Designing a minibinder against VapC

The target was the tRNA(fMet)-specific endonuclease VapC from Mucilaginibacter.

Target sequence: MTLVDSNIIIYSYSTQYEYLRSLILNDMIFISEISEVEVLGYHQITSDEESYFRKIFDLVTIIIPSREVFEAAIEIRRKHRLTLGDSIIAATAVMHGLSLYTRNLKDFEKIADLNCINPIK

Starting binder: DRVKELAERAKELMKDLLSNPDPDNPEKQKFKRPPTDEDWEKMDEIQEEIQELAEESLEGGPDESLISLFRLFRAFMLAARRRRAARERRQ

This is the structural model for those sequences.
């Protein structure tokens, strides 16, 4: 079971990365509620992009970060110097026992109990 | 038409495996018995077909019946996978 970060969702819009659509729509895939903000809140988003991403968020299971996830994120961010968003994503994956699909393996690879996979290439 | 046919196959499989099928409360579903290897093959086949429909719908937009089917069957699959994992830990 795997959590997908926002960039993987964004890449899946492009025909170059169309193979990511089957990965994202798999029954073992989760998305954080934070990803809705990151993806749909982009100031240059087109109407075609917004329509596509809203369909993804309508289909995939969304995890709303709990208080316990935020507490874990505080500890992860302090220890590993992650951004706010990355620390919440890592904490969500760890607390829910999920692997993480991300292109940015370097930022996450040292976090205990987190298995990161780059699904691109 | 494909969504309706697939929903009926999913409904029949879930009826065979669940004690109290409740599509409105998938979290509360209870299994009559553990799925067999044959059951898992059918479950995986249905999930693959649902996923194909969902991928196709990304260009035209999924309707409510496809969204409901997709979400219902994902919750069922998740419950089945969690039950299997719990059994393996006890062994």

Every structure and every effect on binding described here came from computation, with nothing measured in the lab.

Variant 1. Binding to the target under A54I+L58K+R81Y was predicted to be severely impaired. Our template, the best design so far, was the starting binder. Its L58, on helix 2, lay against target R21, L25, Y52 and I56, with A54 grazing the target nearby, while R81 on helix 3 formed a salt bridge with target D27. The variant could not be placed reliably; charging a greasy contact and removing a salt bridge were both plausible causes.

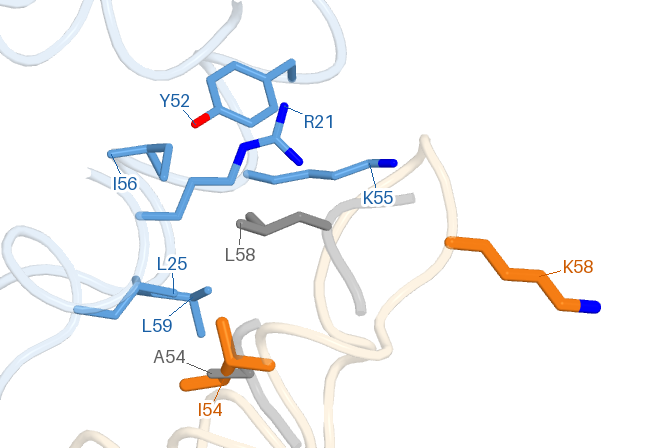
L58K and A54I laid onto the template's pose near target L25, Y52 and I56, with old side chains gray, new ones orange and target residues blue. Throughout, dashed lines are the polar contacts of just the one model drawn; the discussion ignores those that don't recur across predictions.

Variant 2. Applied to the template, L58F+P62A strongly disfavored binding in the prediction. No dependable pose emerged. Phenylalanine kept position 58 hydrophobic but may have been too bulky, and alanine replaced a loop proline that had rested on target K55.

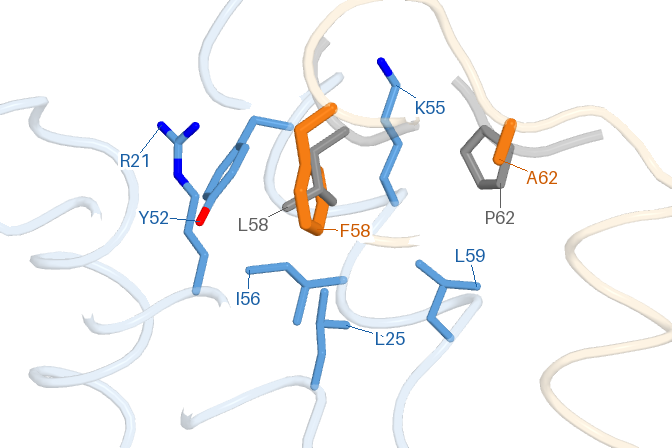
L58F and P62A, with target R21, Y52, K55 and I56.

Variant 3. Q47R+E55Q, compared with the template, produced much looser predicted binding. On helix 2, Q47 had touched target D27, and E55 had touched target S22 and L25. An arginine beside an aspartate sounded reasonable, yet the complex became uncertain, and the old contacts did not tell us why.

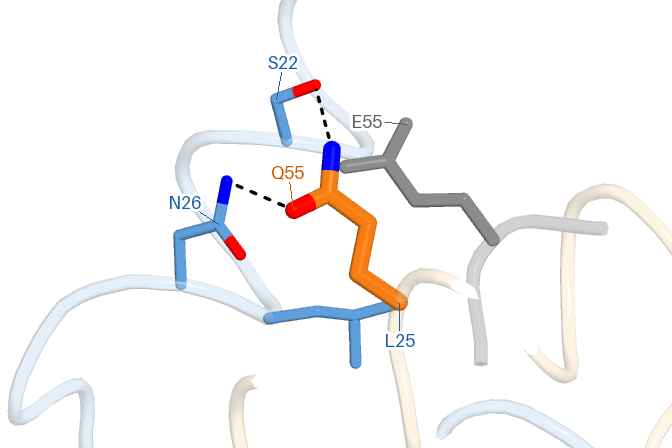
E55Q, with target S22, L25 and N26.

Variant 4. Under S57Y+L58E+P62W, predicted binding was badly impaired. Again we had no trustworthy pose. Large aromatics replaced two small residues near target K55, and a carboxylate replaced the leucine facing target L25 and I56. Either crowding or burying a charge could have been responsible.

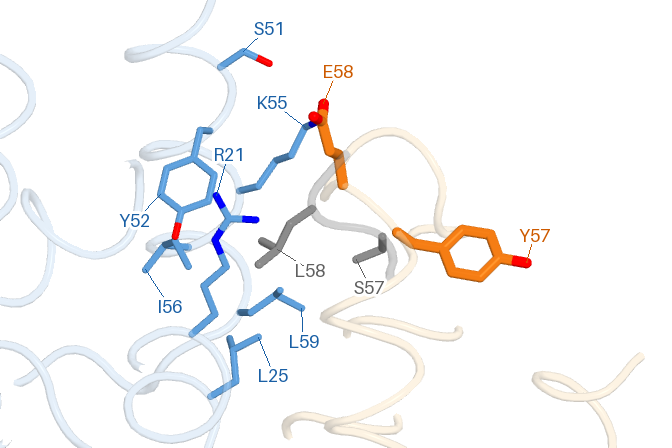
L58E and S57Y laid onto the template's pose near target L25, Y52, K55 and I56.

Variant 5. Applied to the template, E55D+R82H was predicted to disfavor binding. The shorter aspartate lost the contacts with target S22 and L25. Position 82 on helix 3, previously just brushing target M1, now hydrogen-bonded to the backbone of target L59 and leaned on V60 and T61. But the binder had changed pose, so these were no simple additions to the old interface.

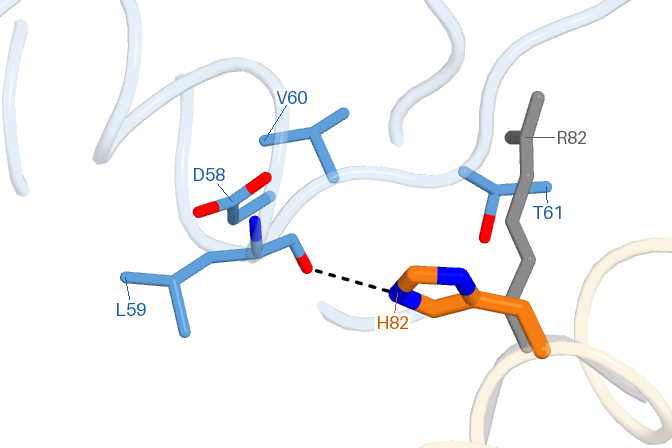
R82H, with the old binder laid onto the new pose, near target L59, V60 and T61.

Variant 6. Q51I+E59F, set against the template, produced much tighter predicted binding. On helix 2, isoleucine gave up the glutamine's hydrogen bond to the backbone of target S22 and packed against S22 and L25. E59 had sat near target E18, like charge against like; phenylalanine removed that pairing and settled against target Y13, R21 and Y52. Relieved repulsion and better nonpolar packing probably helped, though we could not divide the credit. Both swaps entered the template.

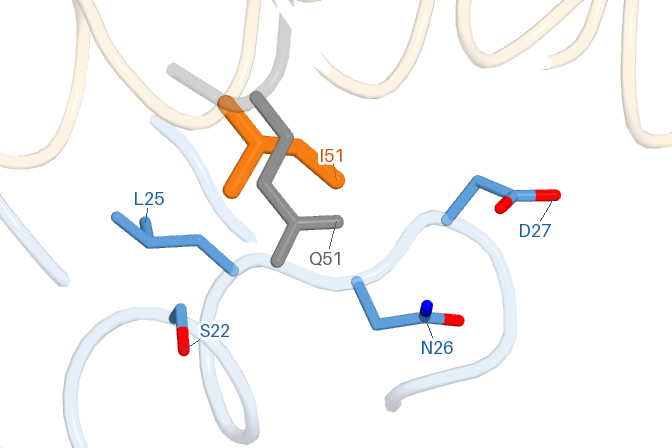
Q51I, with target S22, L25, N26 and D27.

Variant 7. Binding under D44E+G60E+R81K was predicted to be preserved. Binder position 44 made no lasting contact either way. In the loop, E60 lost the backbone hydrogen bond that glycine had made to target K55. Lysine at 81 kept both the salt bridge to target D27 and the packing on M28, suggesting that either cation could serve. The template stayed.

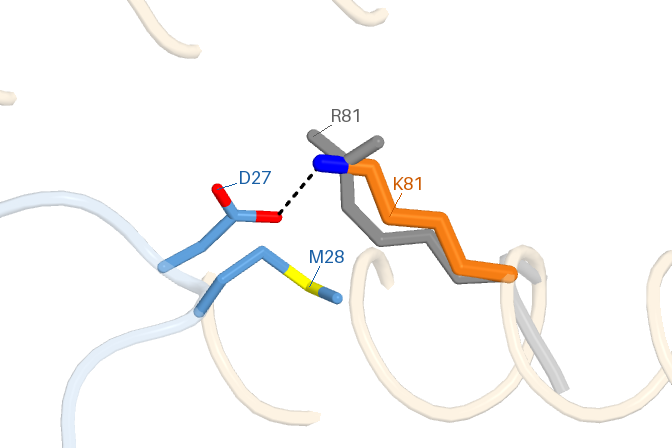
R81K, with target D27 and M28.

Variant 8. Applied to the template, R74E+M77Y+R81K disfavored binding in the model. R74, on helix 3, had hydrogen-bonded to target T61 and the backbone of N26, D27 and I29. Glutamate kept only the bond to D27 and put an acid beside an acid, a likely cost. Tyrosine touched target D27 as methionine had, while K81 held its salt bridge but left target M28.

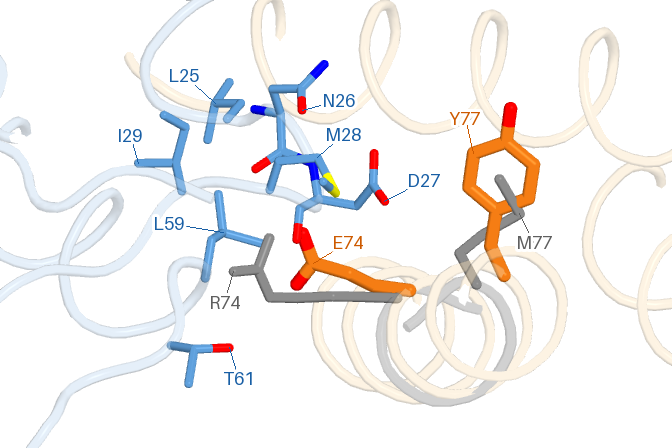
R74E and M77Y, with target N26, D27, I29 and T61.

Variant 9. A54M+R71N+R81Q, compared with the template, gave far looser predicted binding. No reliable pose was found. R71, on helix 3, had hydrogen-bonded to the backbone of target D58, which asparagine may have been too short to reach. Glutamine could not replace the salt bridge at 81, and methionine added bulk near target L25 and L59.

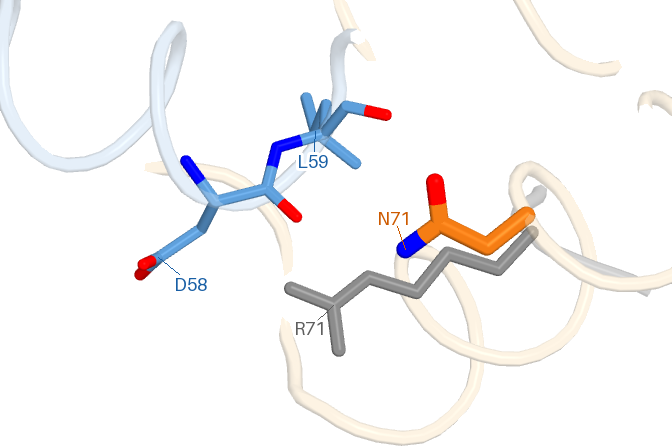
R71N laid onto the template's pose near target D58 and L59.

Variant 10. Predicted binding under G60E+F70H was impaired. F70, on helix 3, had packed against target L25 and L59. Histidine hydrogen-bonded to both backbones and still touched L59, but binder I67 lost its contact with that leucine. E60 kept the backbone bond to target K55. In this setting, the new polar bonds perhaps did not repay the lost packing.

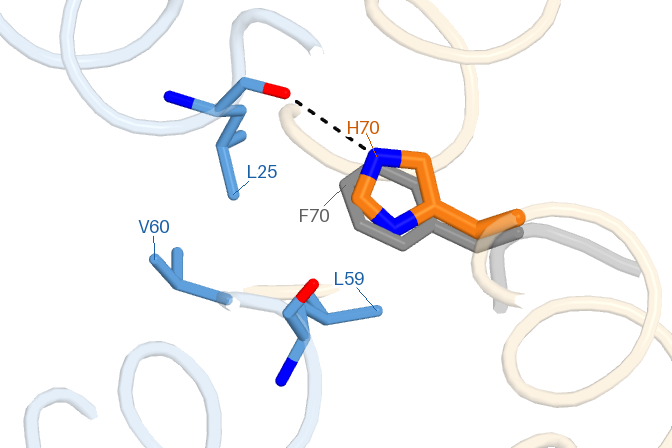
F70H, with target L25, L59 and V60.

Variant 11. Applied to the template, I67T+R71F weighed heavily against predicted binding. The smaller, polar threonine only skimmed target L59, where isoleucine had packed. Phenylalanine lay against target D58 and L59 but could not donate the arginine's hydrogen bond. Both helix 3 positions had apparently lost the chemistry that suited them.

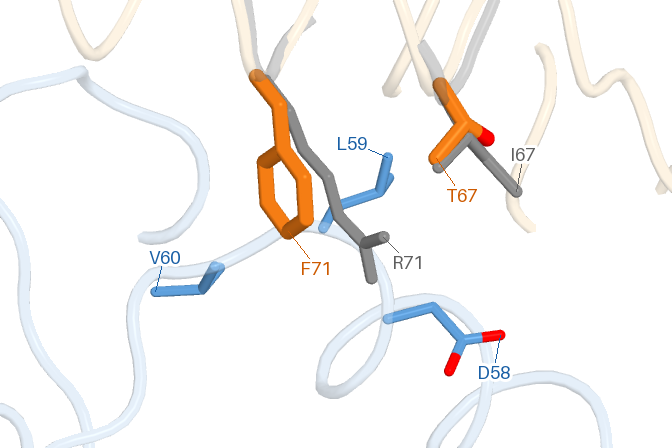
R71F and I67T, with target D58, L59 and V60.

Variant 12. L58V+R74N, relative to the template, produced much looser modelled binding. Valine kept target Y52 and picked up K55 but lost R21. Asparagine still touched target D27, with none of the arginine's hydrogen bonds. Both side chains were shorter and may have underfilled their sites, despite new hydrogen bonds from binder Q47 and E55.

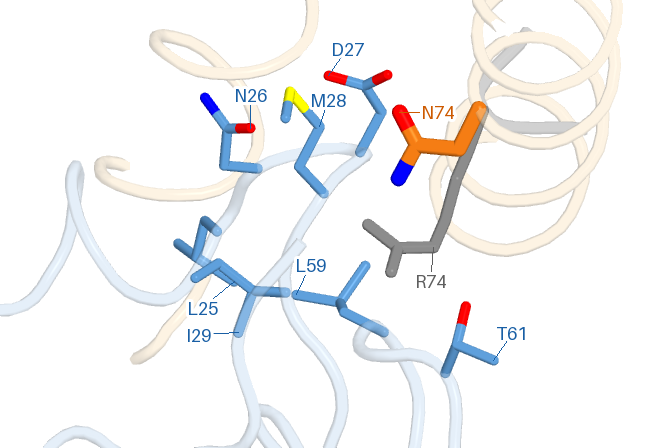
R74N, with target N26, D27, I29 and T61.

Variant 13. Binding under L58I+F59Q was predicted to be sharply impaired. The pose was too uncertain to read. Glutamine removed the ring that had lain against target Y13, R21 and Y52, and isoleucine reshaped its neighbor, so the pair probably disturbed the same patch.

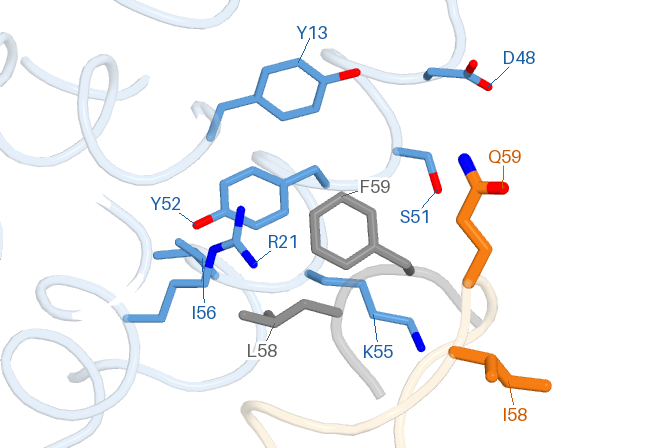
L58I and F59Q laid onto the template's pose near target Y13, R21 and Y52.

Variant 14. Applied to the template, G61P+R74M was predicted to favor binding. That was surprising: proline lost the loop's backbone bond from position 61 to target K55, and methionine shed all of R74's hydrogen bonds while still packing on target D27. Elsewhere, binder Q47 and E55 gained hydrogen bonds to target D27 and S22, and L58 regained target I56. Proline may have stiffened the loop, and methionine offered length without the charge of glutamate, but neither was tested alone. We carried both forward.

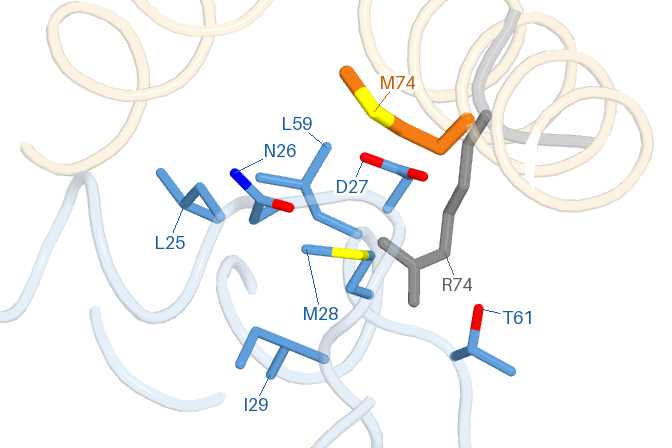
R74M, with target N26, D27, I29 and T61.

Variant 15. I51V+L58I, compared with the new template, produced far looser predicted binding. Valine held target L25 but lost S22, and binder E55 lost its bond to S22 as well. Isoleucine kept target Y52 and I56 and engaged K55, but let go of R21. These conservative swaps suggested that reach and branching mattered on helix 2, beyond hydrophobicity.

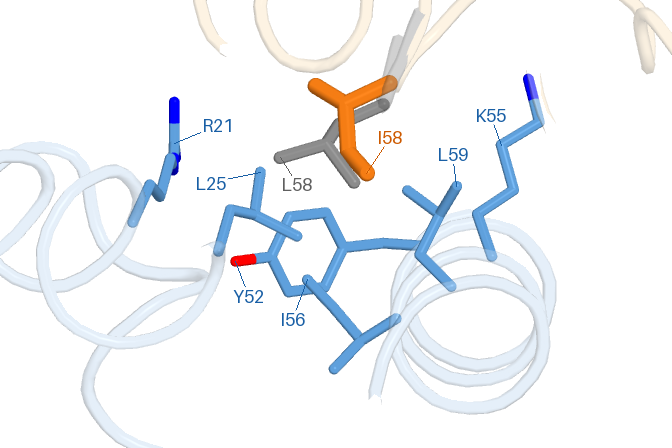
L58I, with target R21, Y52, K55 and I56.

Variant 16. Under L58Y+R71L, computed binding was greatly impaired. We obtained no credible pose. Tyrosine may have crowded the space among target R21, Y52 and I56, and leucine had no side-chain donor for the backbone of target D58.

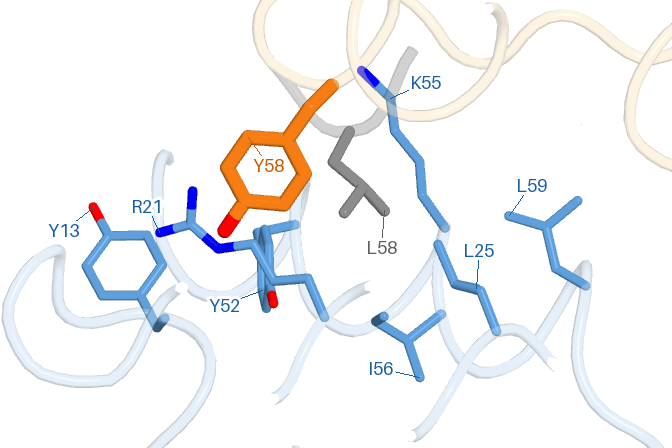
L58Y laid onto the template's pose near target R21, Y52 and I56.

Variant 17. Applied to the template, Q47K+F70H+R81K favored predicted binding. Where glutamine had hydrogen-bonded to target D27, lysine formed a salt bridge and also bonded to N26. K81 kept the arginine's contacts, so lysines from both helices now met that aspartate. H70 again traded packing on target L25 for backbone bonds to L25 and L59. Since F70H had appeared in a weaker variant and R81K in a neutral one, Q47K was a tempting explanation, but the background had changed too. All three joined the template.

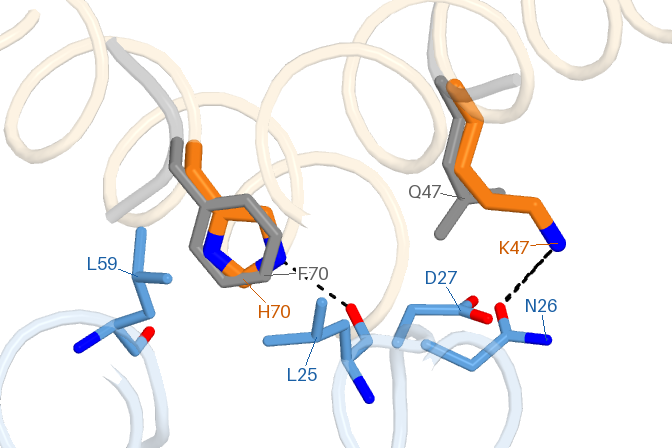
F70H and Q47K, with target L25, N26, D27 and L59.

Variant 18. Q29E+G60E, compared with the template, produced equivalent predicted binding. Binder loop position 29 stayed clear of the target. Position 60 bonded to target K55 through its backbone, which glutamate could do as well as glycine. Binder P62 gained a contact with that lysine while S57 lost its bond to it. We kept the template.

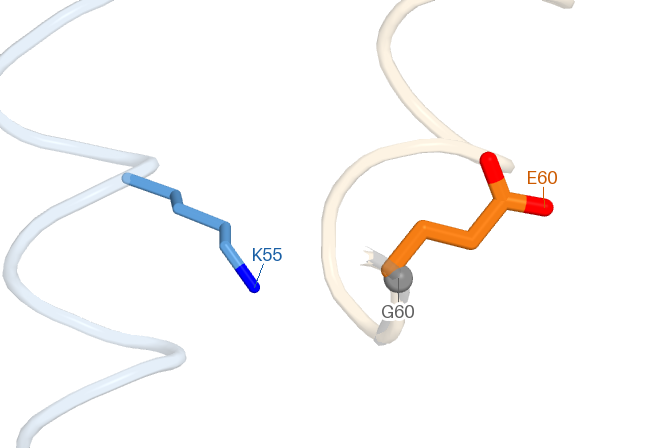
G60E, with target K55.

Variant 19. Binding under A54I+E55K was predicted to be impaired. Isoleucine added target L25 to its contact with L59, and the new lysine hydrogen-bonded to target S22. However, binder L58 lost its packing on target K55 and I56, and I67 left target D58. The larger residue at 54 may have displaced its neighbors, and the lysine put a positive charge against target R21.

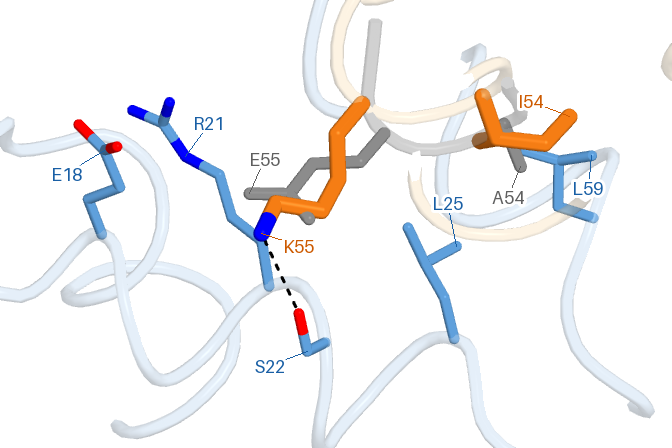
E55K and A54I, with target R21, S22, L25 and L59.

The best design overall was variant 17, carrying Q47K+Q51I+E59F+G61P+F70H+R74M+R81K. It had a confidently modelled interface and far better predicted binding than the start.

Final binder: DRVKELAERAKELMKDLLSNPDPDNPEKQKFKRPPTDEDWEKMDEIKEEIIELAEESLFGPPDESLISLHRLFMAFMLAAKRRRAARERRQ

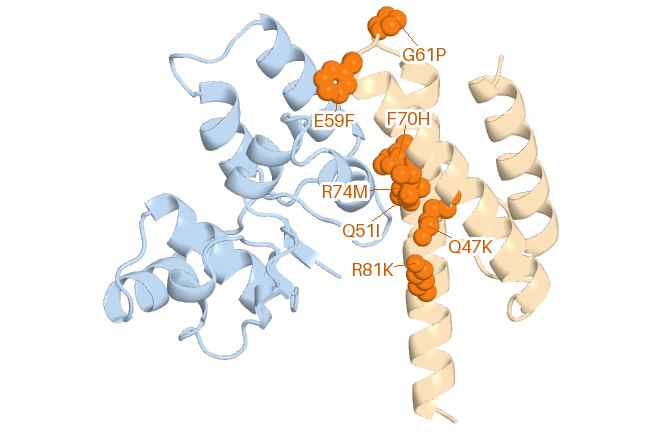
The whole final complex, with the target pale blue, the binder pale orange and side chains that differ from the start as orange spheres.

So what did this target want? Because swaps always came in groups, the lessons were inferences. On helix 2, the predictions favored well-fitted hydrophobic side chains: isoleucine at 51 against target S22 and L25, leucine at 58 against target R21, Y52 and I56, and phenylalanine at 59 against target Y13, R21 and Y52. Every variant that replaced L58 fared much worse, even with isoleucine.

Around target D27, they favored lysine at binder 47, lysine or arginine at 81, and a long, uncharged methionine at 74. Near target D58 and L59, they favored isoleucine at 67 and arginine at 71, with histidine at 70 acceptable in the final context. The binder's loop met target K55 through backbone, tolerating glutamate at 60 and proline at 61.

The things to avoid, on these predictions, were acids at binder 59 or 74, where they faced target acids, extra bulk at 54, replacing E55 or R71, and shortening the hydrophobic side chains at 51, 58 and 67.